The starting design is an antibody Fv modelled against a bacterial NlpC/P60 family protein, with its heavy chain making most of the contacts. All structures here are computed, and every effect on binding is a prediction rather than a measurement.

Target sequence: MTAARSGVGGEYKWGSAEFKSWDASGLVAWVYQDQGVQVPRTAPWTVGTRTESPQPGDLVAQDWNPDRNRWEHVGVYVGQGRMVSAVNESTGTREHPVTQTGSDPVYFDILGGQ

Starting design: VH: EVQLQQSGPVLVKPGASVKISCKASGYSFTLAAMHWVRQSNGKSLEWIGRIITARGTASYKHNFKDKASLTVDKSSSTAYMELHSLTSEDSAVYYCARFYFAYWGQGTTLTVSS VL: QAVVTQESALTTSPGETVTLTCRSSTGAVASGRVANWVQEKPDHLFTGLIAGTTNRAPGVPARFSGSLIGDKAALTITGAQTEDEAIYFCALRSGALAVFGGGTKLTVL

Computed backbone of the complex, before any changes:
């Protein structure tokens, strides 16, 4: 295990079971930035179009919080009911079933014109 | 572990076309773009373009728009770069790179010689 | 896209801190650009060090850090080691495009 810490925000381990300090929205923002799309860190879904027919590359939003008017978990859909997300600090970044990190997922097409 | 395996070296005559492959493993193919870069004599690196693997949409450096064509095959987790109308000036080592240059393929040497 | 400029060569000694810089001809790196740092060792061995200006790639030693200094991106090696002798490339991303700098040859004596 060779995880390293930076100052503010921490680091992600790509292809690893470990995740440090950045939350789920940080991973999503970084993934889309790599593909040329800027998304807000706090509400990345706001730049997307909701879809009922998710495709790989779409944003997955889970755990709606009506008191805060936001979803509390996000990730990237990779098809076949699976997503990649920063699950938590002990589990890290994983490809996993959408159902593992929440119920009632909502999907947003971020990469649309890309 | 993220790995990028490229096709082997190619020797061709001027005017030919070649297709170079880059097979990705160790993480979901559709999560990140695939970038292509070449290194010529004098050790400079030139970014050629990238393809959004989830959508098959490519963007190119201006001077490579008519030289390179990027495609993907999601079912085999393989990205392709086709190079057209080759000249000796295209002789170089060509690389695929992923997760915004964190991971690199081993390189494919292209020699264009009469 | 713009020209990306790096020092052509730098010399340091084991244990010293050295900083490599990366500048865009079209403006400050902080203004809409993302920097990436890549190490090239002999026989064309490329390894990503910094992905996304400050994010260290997996397996990269903690002595490597990425930052912004003024209008430039910077790669700092804190406590340089002899195995850090290499060529270091900066790639700046703006929108869908990327541009590589000319590379910095770091000598560790």
């Amino acid at each position: 295990m060779t995880a390293a810490r930076s100052g503010v925000g921490g680091e992600y381990k790509w292809g690893s079971a470990e995740f440090k300090s950045w939350d789920a929205s940080g991973l999503v923002a970084w993934v889309y930035q790599d593909q040329g799309v800027q998304v807000p860190r706090t509400a990345p879904w706001t730049v997307g179009t909701r879809t009922e027919s998710p495709q790989p590359g779409d944003l997955v939003a889970q755990d709606w919080n009506p008191d805060r008017n936001r979803w509390e978990h996000v990730g990237v859909y990779v098809g076949q009911g699976r997503m990649v997300s920063a699950v938590n600090e002990s589990t890290g970044t994983r490809e996993h079933p959408v159902t593992q990190t929440g119920s009632d997922p909502v999907y947003f097409d971020i990469l649309g014109g890309q | 572990e993220v790995q990028l395996q490229q096709s082997g070296p190619v020797l061709v005559k001027p005017g030919a076309s070649v297709k170079i492959s880059c097979k990705a493993s160790g993480y979901s193919f559709t999560l990140a773009a695939m970038h292509w870069v070449r290194q010529s004599n004098g050790k400079s690196l030139e970014w050629i373009g990238r393809i959004i693997t989830a959508r098959g949409t490519a963007s190119y450096k201006h001077n490579f728009k008519d030289k390179a064509s990027l495609t993907v095959d999601k079912s085999s987790s393989t990205a392709y770069m086709e190079l057209h109308s080759l000249t000796s000036e295209d002789s170089a080592v060509y690389y695929c790179a992923r997760f915004y240059f964190a991971y690199w393929g081993q390189g494919t040497t292209l020699t264009v010689s009469s | 896209q713009a020209v990306v400029t790096q020092e052509s060569a730098l010399t340091t000694s084991p244990g010293e801190t050295v900083t490599l810089t990366c500048r865009s001809s079209t403006g400050a790196v902080a203004s809409g650009r993302v920097a990436n740092w890549v190490q090239e060792k002999p026989d064309h061995l490329f390894t990503g060090l910094i992905a996304g200006t400050t994010n260290r790639a997996p397996g990269v030693p903690a002595r490597f850090s990425g930052s912004l200094i003024g209008d430039k991106a910077a790669l700092t090696i804190t406590g340089a080691q002899t195995e850090d002798e290499a060529i270091y490339f900066c790639a700046l991303r703006s929108g869908a495009l990327a541009v590589f700098g000319g590379g910095t040859k770091l000598t560790v004596l």

Residues are numbered sequentially along each chain. Heavy-chain CDR-H1 lies against a patch of target valines, CDR-H2 reaches from target Pro56 to the C-terminus, and CDR-H3 meets the target helix carrying Trp30 and Asp34. The light chain also touches this helix, along with target Trp14. Each variant is compared with the parent sequence, the best design so far.

## Variant 1

The first substitution is heavy-chain Leu31→Arg. The leucine packs against target Val31, Val76 and Val84, and its backbone hydrogen-bonds to target Gln35. Predicted binding is greatly reduced. No reliable pose emerges, probably because a charge is costly to bury among valines.

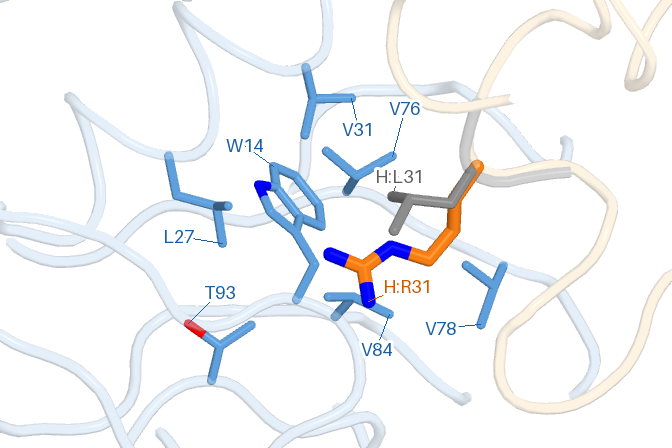
Heavy-chain Leu31→Arg overlaid on the parent pose near target Val31, Val76 and Val84, with the old side chain gray, the new one orange and target residues blue. These views use one predicted model apiece and draw its polar contacts as dashes; the text goes by what most predictions agree on, which may be fewer bonds.

## Variant 2

This variant is heavy-chain Arg55→Lys + Phe99→Leu. Arg55 forms salt bridges with target Asp58 and Asp109, hydrogen-bonds to the target Pro56 backbone and rests on target Leu111. Phe99 contacts target Trp30. The predicted effect is strongly negative, and the binder cannot be placed with confidence. Lysine may be unable to span as many partners as arginine's broad guanidinium group, though either substitution could be responsible.

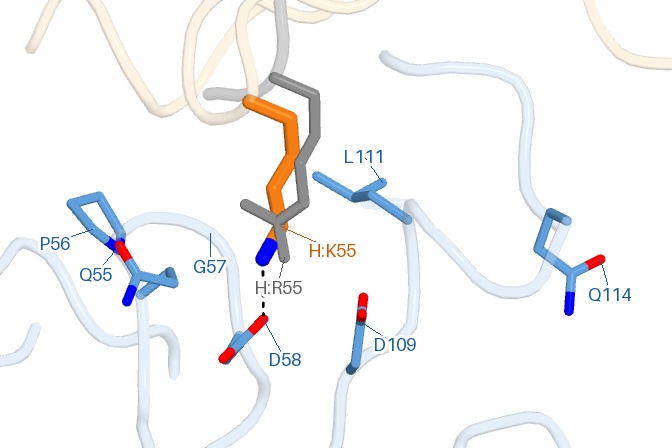
Heavy-chain Arg55→Lys near target Pro56, Asp58 and Asp109.

## Variant 3

Heavy-chain Phe99→Met replaces the CDR-H3 ring that lies against target Trp30. Predicted binding is reduced. Methionine touches both target Trp14 and Trp30, but the pose shifts and light-chain Val34 leaves target Gln33. A flexible side chain may brace the interface less well.

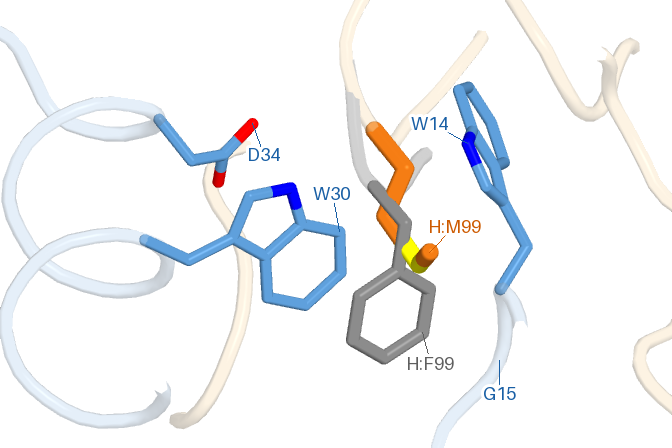
Heavy-chain Phe99→Met near target Trp14 and Trp30.

## Variant 4

In heavy-chain Ser28→Gly + Arg50→Glu, the serine contacts target Val78, while the arginine only grazes target Gln35 and Gln114. Predicted binding is sharply reduced, with no dependable pose. Glycine could loosen CDR-H1, or glutamate could be unwelcome near an acidic target surface.

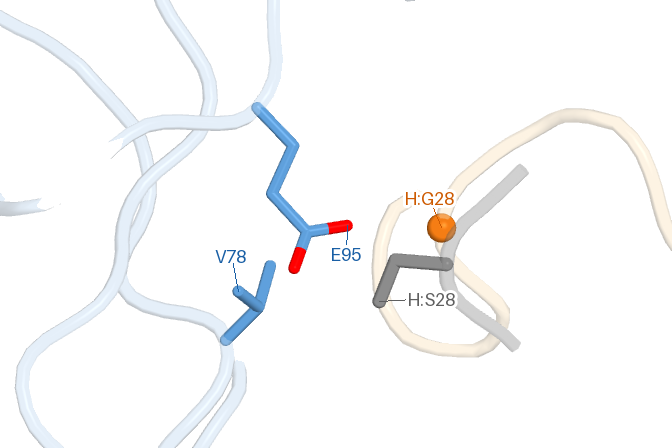
Heavy-chain Ser28→Gly near target Val78 and Glu95.

## Variant 5

Heavy-chain Ala54→Ser alters a CDR-H2 residue that brushes target Pro56, Gly57 and Leu111. The predicted effect is positive, and this becomes the parent sequence. The pose adjusts and serine settles against target Pro56. Its slightly larger side chain may fit this loop more closely.

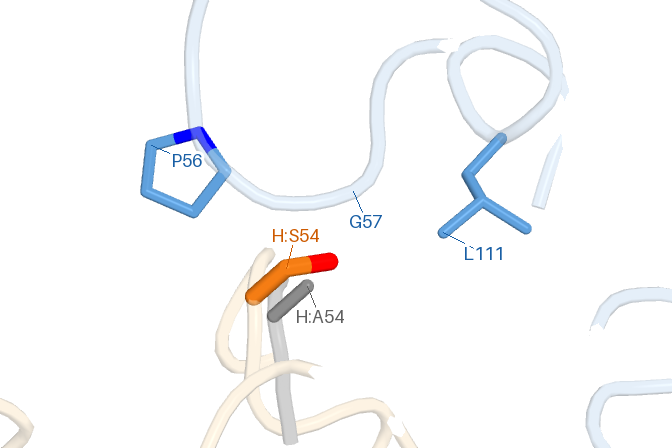
Heavy-chain Ala54→Ser near target Pro56, Gly57 and Leu111.

## Variant 6

Heavy-chain Tyr27→Trp + light-chain Ala51→Val enlarges two residues. The tyrosine contacts target Thr2, and the framework alanine skims target Trp30. Predicted binding is essentially unchanged, so the parent stays. The tryptophan reaches target Trp14, Val84, Thr93 and Arg94, but the valine makes no lasting contact and light-chain Val34 loses target Gln33. Gains and losses may cancel.

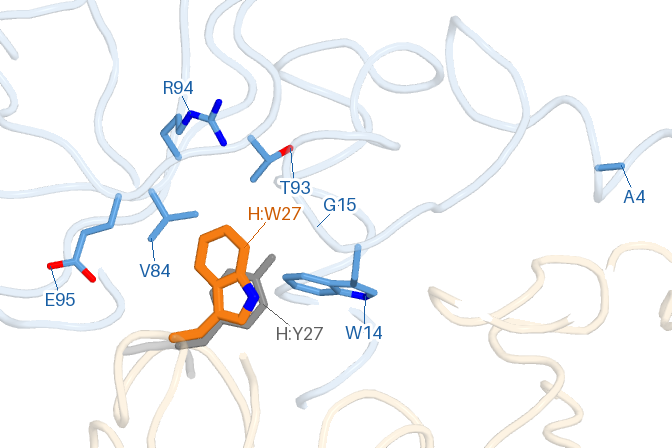
Heavy-chain Tyr27→Trp near target Trp14, Val84, Thr93 and Arg94.

## Variant 7

Heavy-chain Tyr103→Arg changes a CDR-H3 residue with no stable target contact. The predicted effect is large and negative. Arginine only brushes target Tyr12, and the binder moves. Heavy-chain Tyr100 loses hydrogen bonds to target Gln33 and the Trp30 backbone, and heavy-chain Thr57 leaves target Gln114. Tyr103 may therefore help shape its loop.

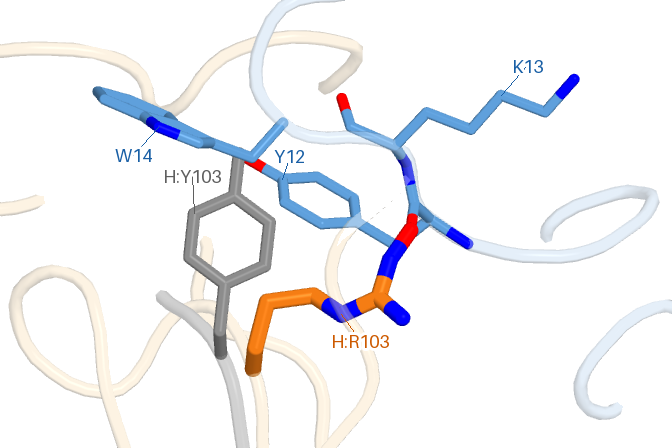
Heavy-chain Tyr103→Arg near target Tyr12, Lys13 and Trp14, with the parent overlaid on the new pose.

## Variant 8

Light-chain Gly95→Ile adds bulk where CDR-L3 lightly meets target Gly36. Predicted binding is reduced. Isoleucine does pack on that glycine, but the pose changes and light-chain Val34 parts from target Gln33. The branched side chain may crowd the site or strain the loop.

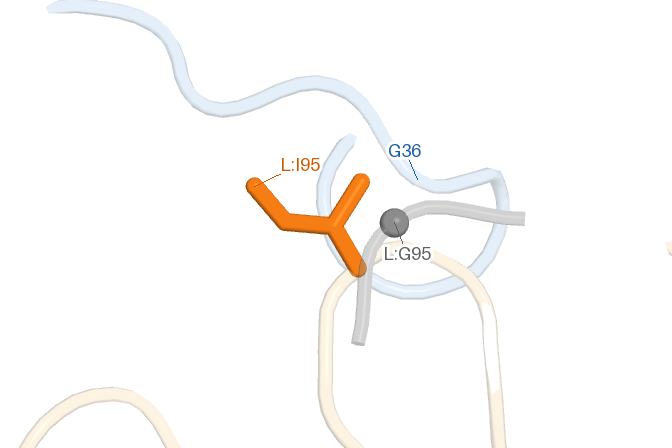
Light-chain Gly95→Ile near target Gly36.

## Variant 9

Next comes heavy-chain Ile52→Leu + light-chain Arg93→Thr. The isoleucine contacts target Gln114, and the arginine holds target Asp34 through packing, a salt bridge and a backbone hydrogen bond. Predicted binding is improved, and both substitutions are carried forward. In a shifted pose, leucine contacts target Gln35 as well as Gln114, and heavy-chain Tyr27 reaches target Tyr12. Threonine makes no persistent contact, so the salt bridge appears dispensable, although neither substitution can be credited alone.

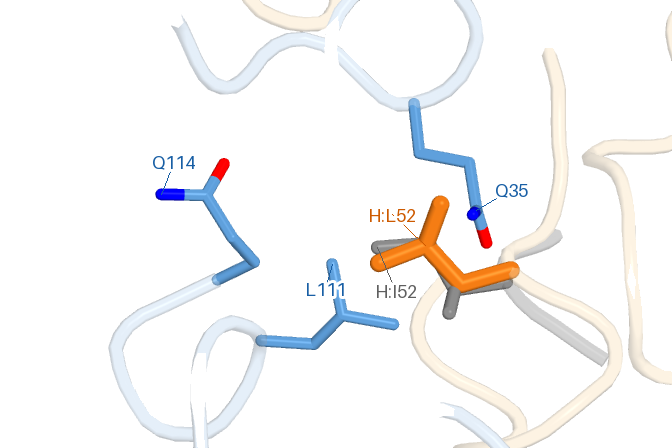
Heavy-chain Ile52→Leu near target Gln35, Leu111 and Gln114.

## Variant 10

This variant combines heavy-chain Phe99→Ile + light-chain Ser94→Tyr. The phenylalanine now lies against target Trp14 and Trp30, while the serine has no regular partner. The predicted effect is positive, and the pair joins the parent sequence.

Heavy-chain Ile99, Ala102 and Tyr103 all pack on target Phe19. Heavy-chain Tyr27 trades target Tyr12 for Ala17, heavy-chain Ser28 leaves target Val78, and light-chain Ala51 loses its hydrogen bond to target Trp30. Compact isoleucine may let Phe19 nestle against CDR-H3. Light-chain Tyr94 has no steady contact but could contribute indirectly.

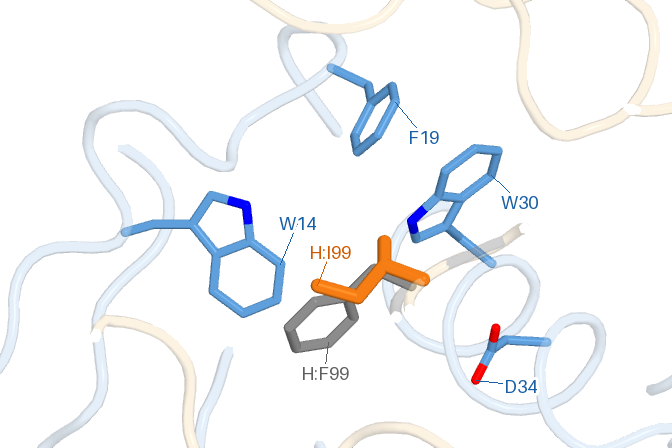
Heavy-chain Phe99→Ile near target Trp14, Phe19 and Trp30.

## Variant 11

The substitutions are heavy-chain Tyr100→Val + light-chain Pro58→Met. The tyrosine packs and hydrogen-bonds along target Trp30, Gln33 and Asp34, and the proline rests on target Ser16, Ala17 and Phe19. Predicted binding is much reduced. Valine keeps only a backbone hydrogen bond to target Asp34, and methionine just grazes target Tyr12. As the pose shifts, heavy-chain Ile99 and Ala102 lose target Phe19, with Ile99 moving to Trp30. Both original rings plausibly support the fit.

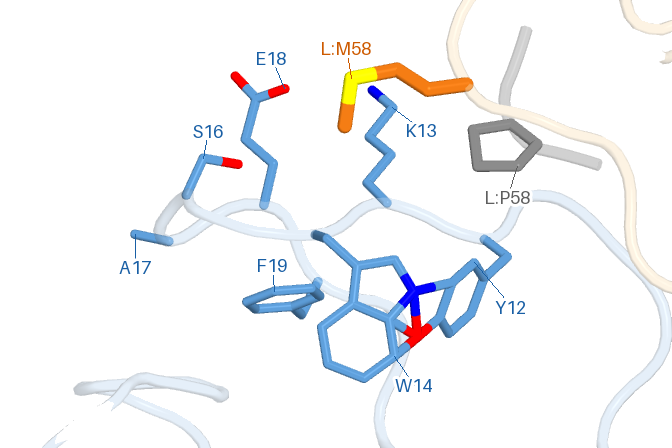
Light-chain Pro58→Met near target Tyr12, Ser16, Ala17 and Phe19.

## Variant 12

Heavy-chain Thr30→Lys + Ala32→Arg puts two positive charges in CDR-H1. The threonine contacts target Pro56, and the alanine lightly touches target Asp34 and Gln35. The predicted effect is strongly negative, leaving no trustworthy pose. Despite the nearby aspartate, there may be too little room for one or both long side chains.

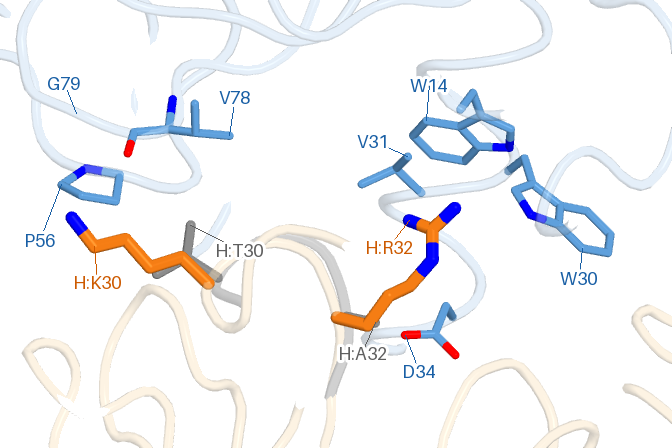
Heavy-chain Thr30→Lys + Ala32→Arg overlaid on the parent pose near target Trp30, Asp34 and Pro56.

## Variant 13

Heavy-chain Ile99→Gly removes a side chain that packs on target Phe19. Predicted binding is greatly reduced, and the placement becomes uncertain. Glycine probably leaves a cavity and makes CDR-H3 more mobile.

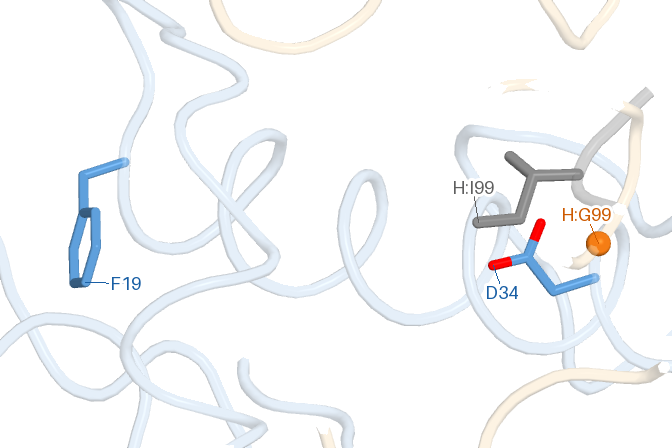
Heavy-chain Ile99→Gly near target Phe19 and Asp34.

## Variant 14

Heavy-chain Ile99→Arg gives the same partner of target Phe19 a long, charged side chain. The predicted effect is large and negative, without a credible pose. The position seems to need nonpolar bulk of a particular shape, since methionine also fared worse than phenylalanine.

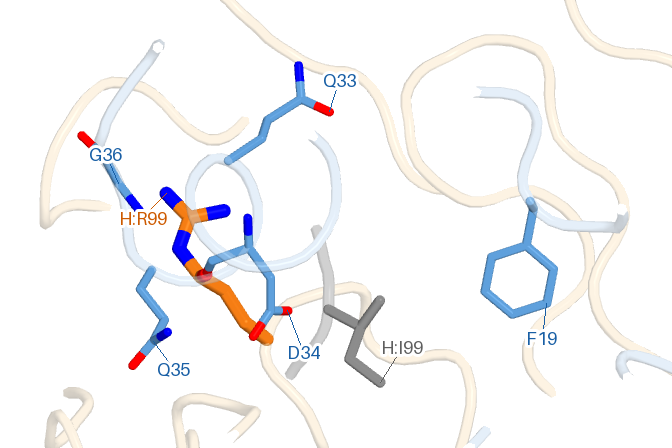
Heavy-chain Ile99→Arg near target Phe19, Gln33 and Asp34.

## Variant 15

In heavy-chain Leu31→Phe + Leu52→Ile, Leu31 starts against target Trp14 and the three valines, and Leu52 against target Gln35 and Gln114. Predicted binding is sharply reduced. Isoleucine keeps both glutamine contacts, while phenylalanine keeps the valines, exchanges target Trp14 for Leu27 and loses the backbone hydrogen bond to target Gln35. The binder shifts, separating heavy-chain Ala33 from target Asp34 and heavy-chain Ile99 from target Phe19. An oversized ring is the likelier cause, though it is not tested alone.

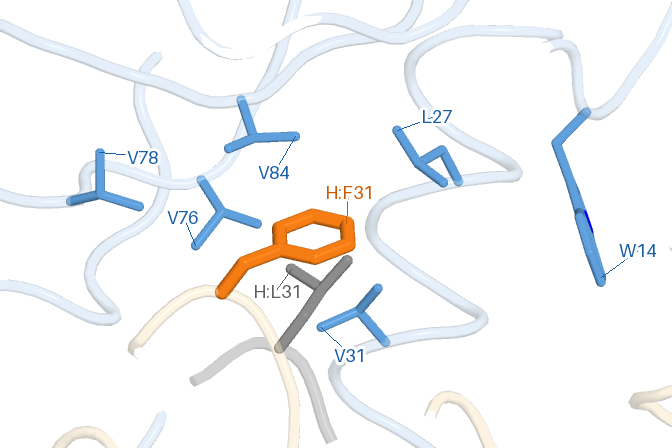
Heavy-chain Leu31→Phe near target Trp14, Leu27, Val31, Val76 and Val84.

## Variant 16

Light-chain Ala51→Leu enlarges a residue that now contacts target Phe19 and Trp30. Predicted binding is about unchanged, and the parent is kept. Leucine retains only Trp30, heavy-chain Ile99 loses target Phe19, and heavy-chain Tyr27 loses target Trp14 and Ala17. The contacts do not explain why these losses cost so little.

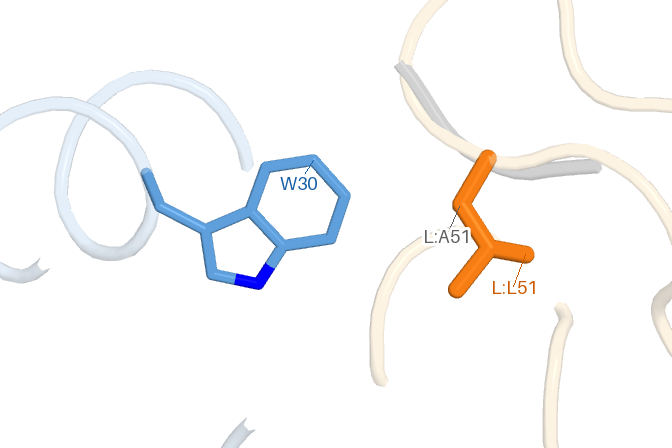
Light-chain Ala51→Leu near target Trp30, with the parent overlaid on the new pose.

## What the predictions favor

The best design is variant 10, carrying heavy-chain Ile52→Leu + Ala54→Ser + Phe99→Ile and light-chain Arg93→Thr + Ser94→Tyr. Its interface is confidently modelled, and predicted binding is greatly improved over the start.

Final design: VH: EVQLQQSGPVLVKPGASVKISCKASGYSFTLAAMHWVRQSNGKSLEWIGRILTSRGTASYKHNFKDKASLTVDKSSSTAYMELHSLTSEDSAVYYCARIYFAYWGQGTTLTVSS VL: QAVVTQESALTTSPGETVTLTCRSSTGAVASGRVANWVQEKPDHLFTGLIAGTTNRAPGVPARFSGSLIGDKAALTITGAQTEDEAIYFCALTYGALAVFGGGTKLTVL

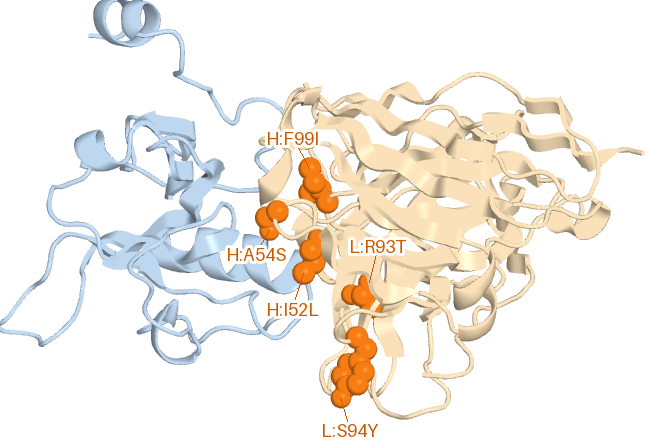
The final complex, with the target pale blue, the binder pale orange and side chains that differ from the start as orange spheres.

The predictions favor close-fitting nonpolar side chains at two sites: heavy-chain Leu31 against target Trp14 and the valines, and heavy-chain Ile99 against target Phe19. Heavy-chain Ala102 and Tyr103 and light-chain Ala51, Asn55, Ala57 and Pro58 also surround that phenylalanine.

They also favor keeping heavy-chain Tyr100, whose ring and hydrogen bonds engage the target helix, and heavy-chain Arg55, which bridges target Asp58 and Asp109. Nearby, small heavy-chain Ser54 suits target Pro56, and aliphatic Leu52 covers target Gln35 and Gln114. Apart from Ser54, the evidence for these residues comes from paired substitutions.

The predictions argue against arginine at heavy-chain 31, 99 or 103, glycine or methionine at heavy-chain 99, long charged residues together at heavy-chain 30 and 32, and a bulky branched residue at light-chain 95. A new local contact tends not to help when it displaces the rest of the interface.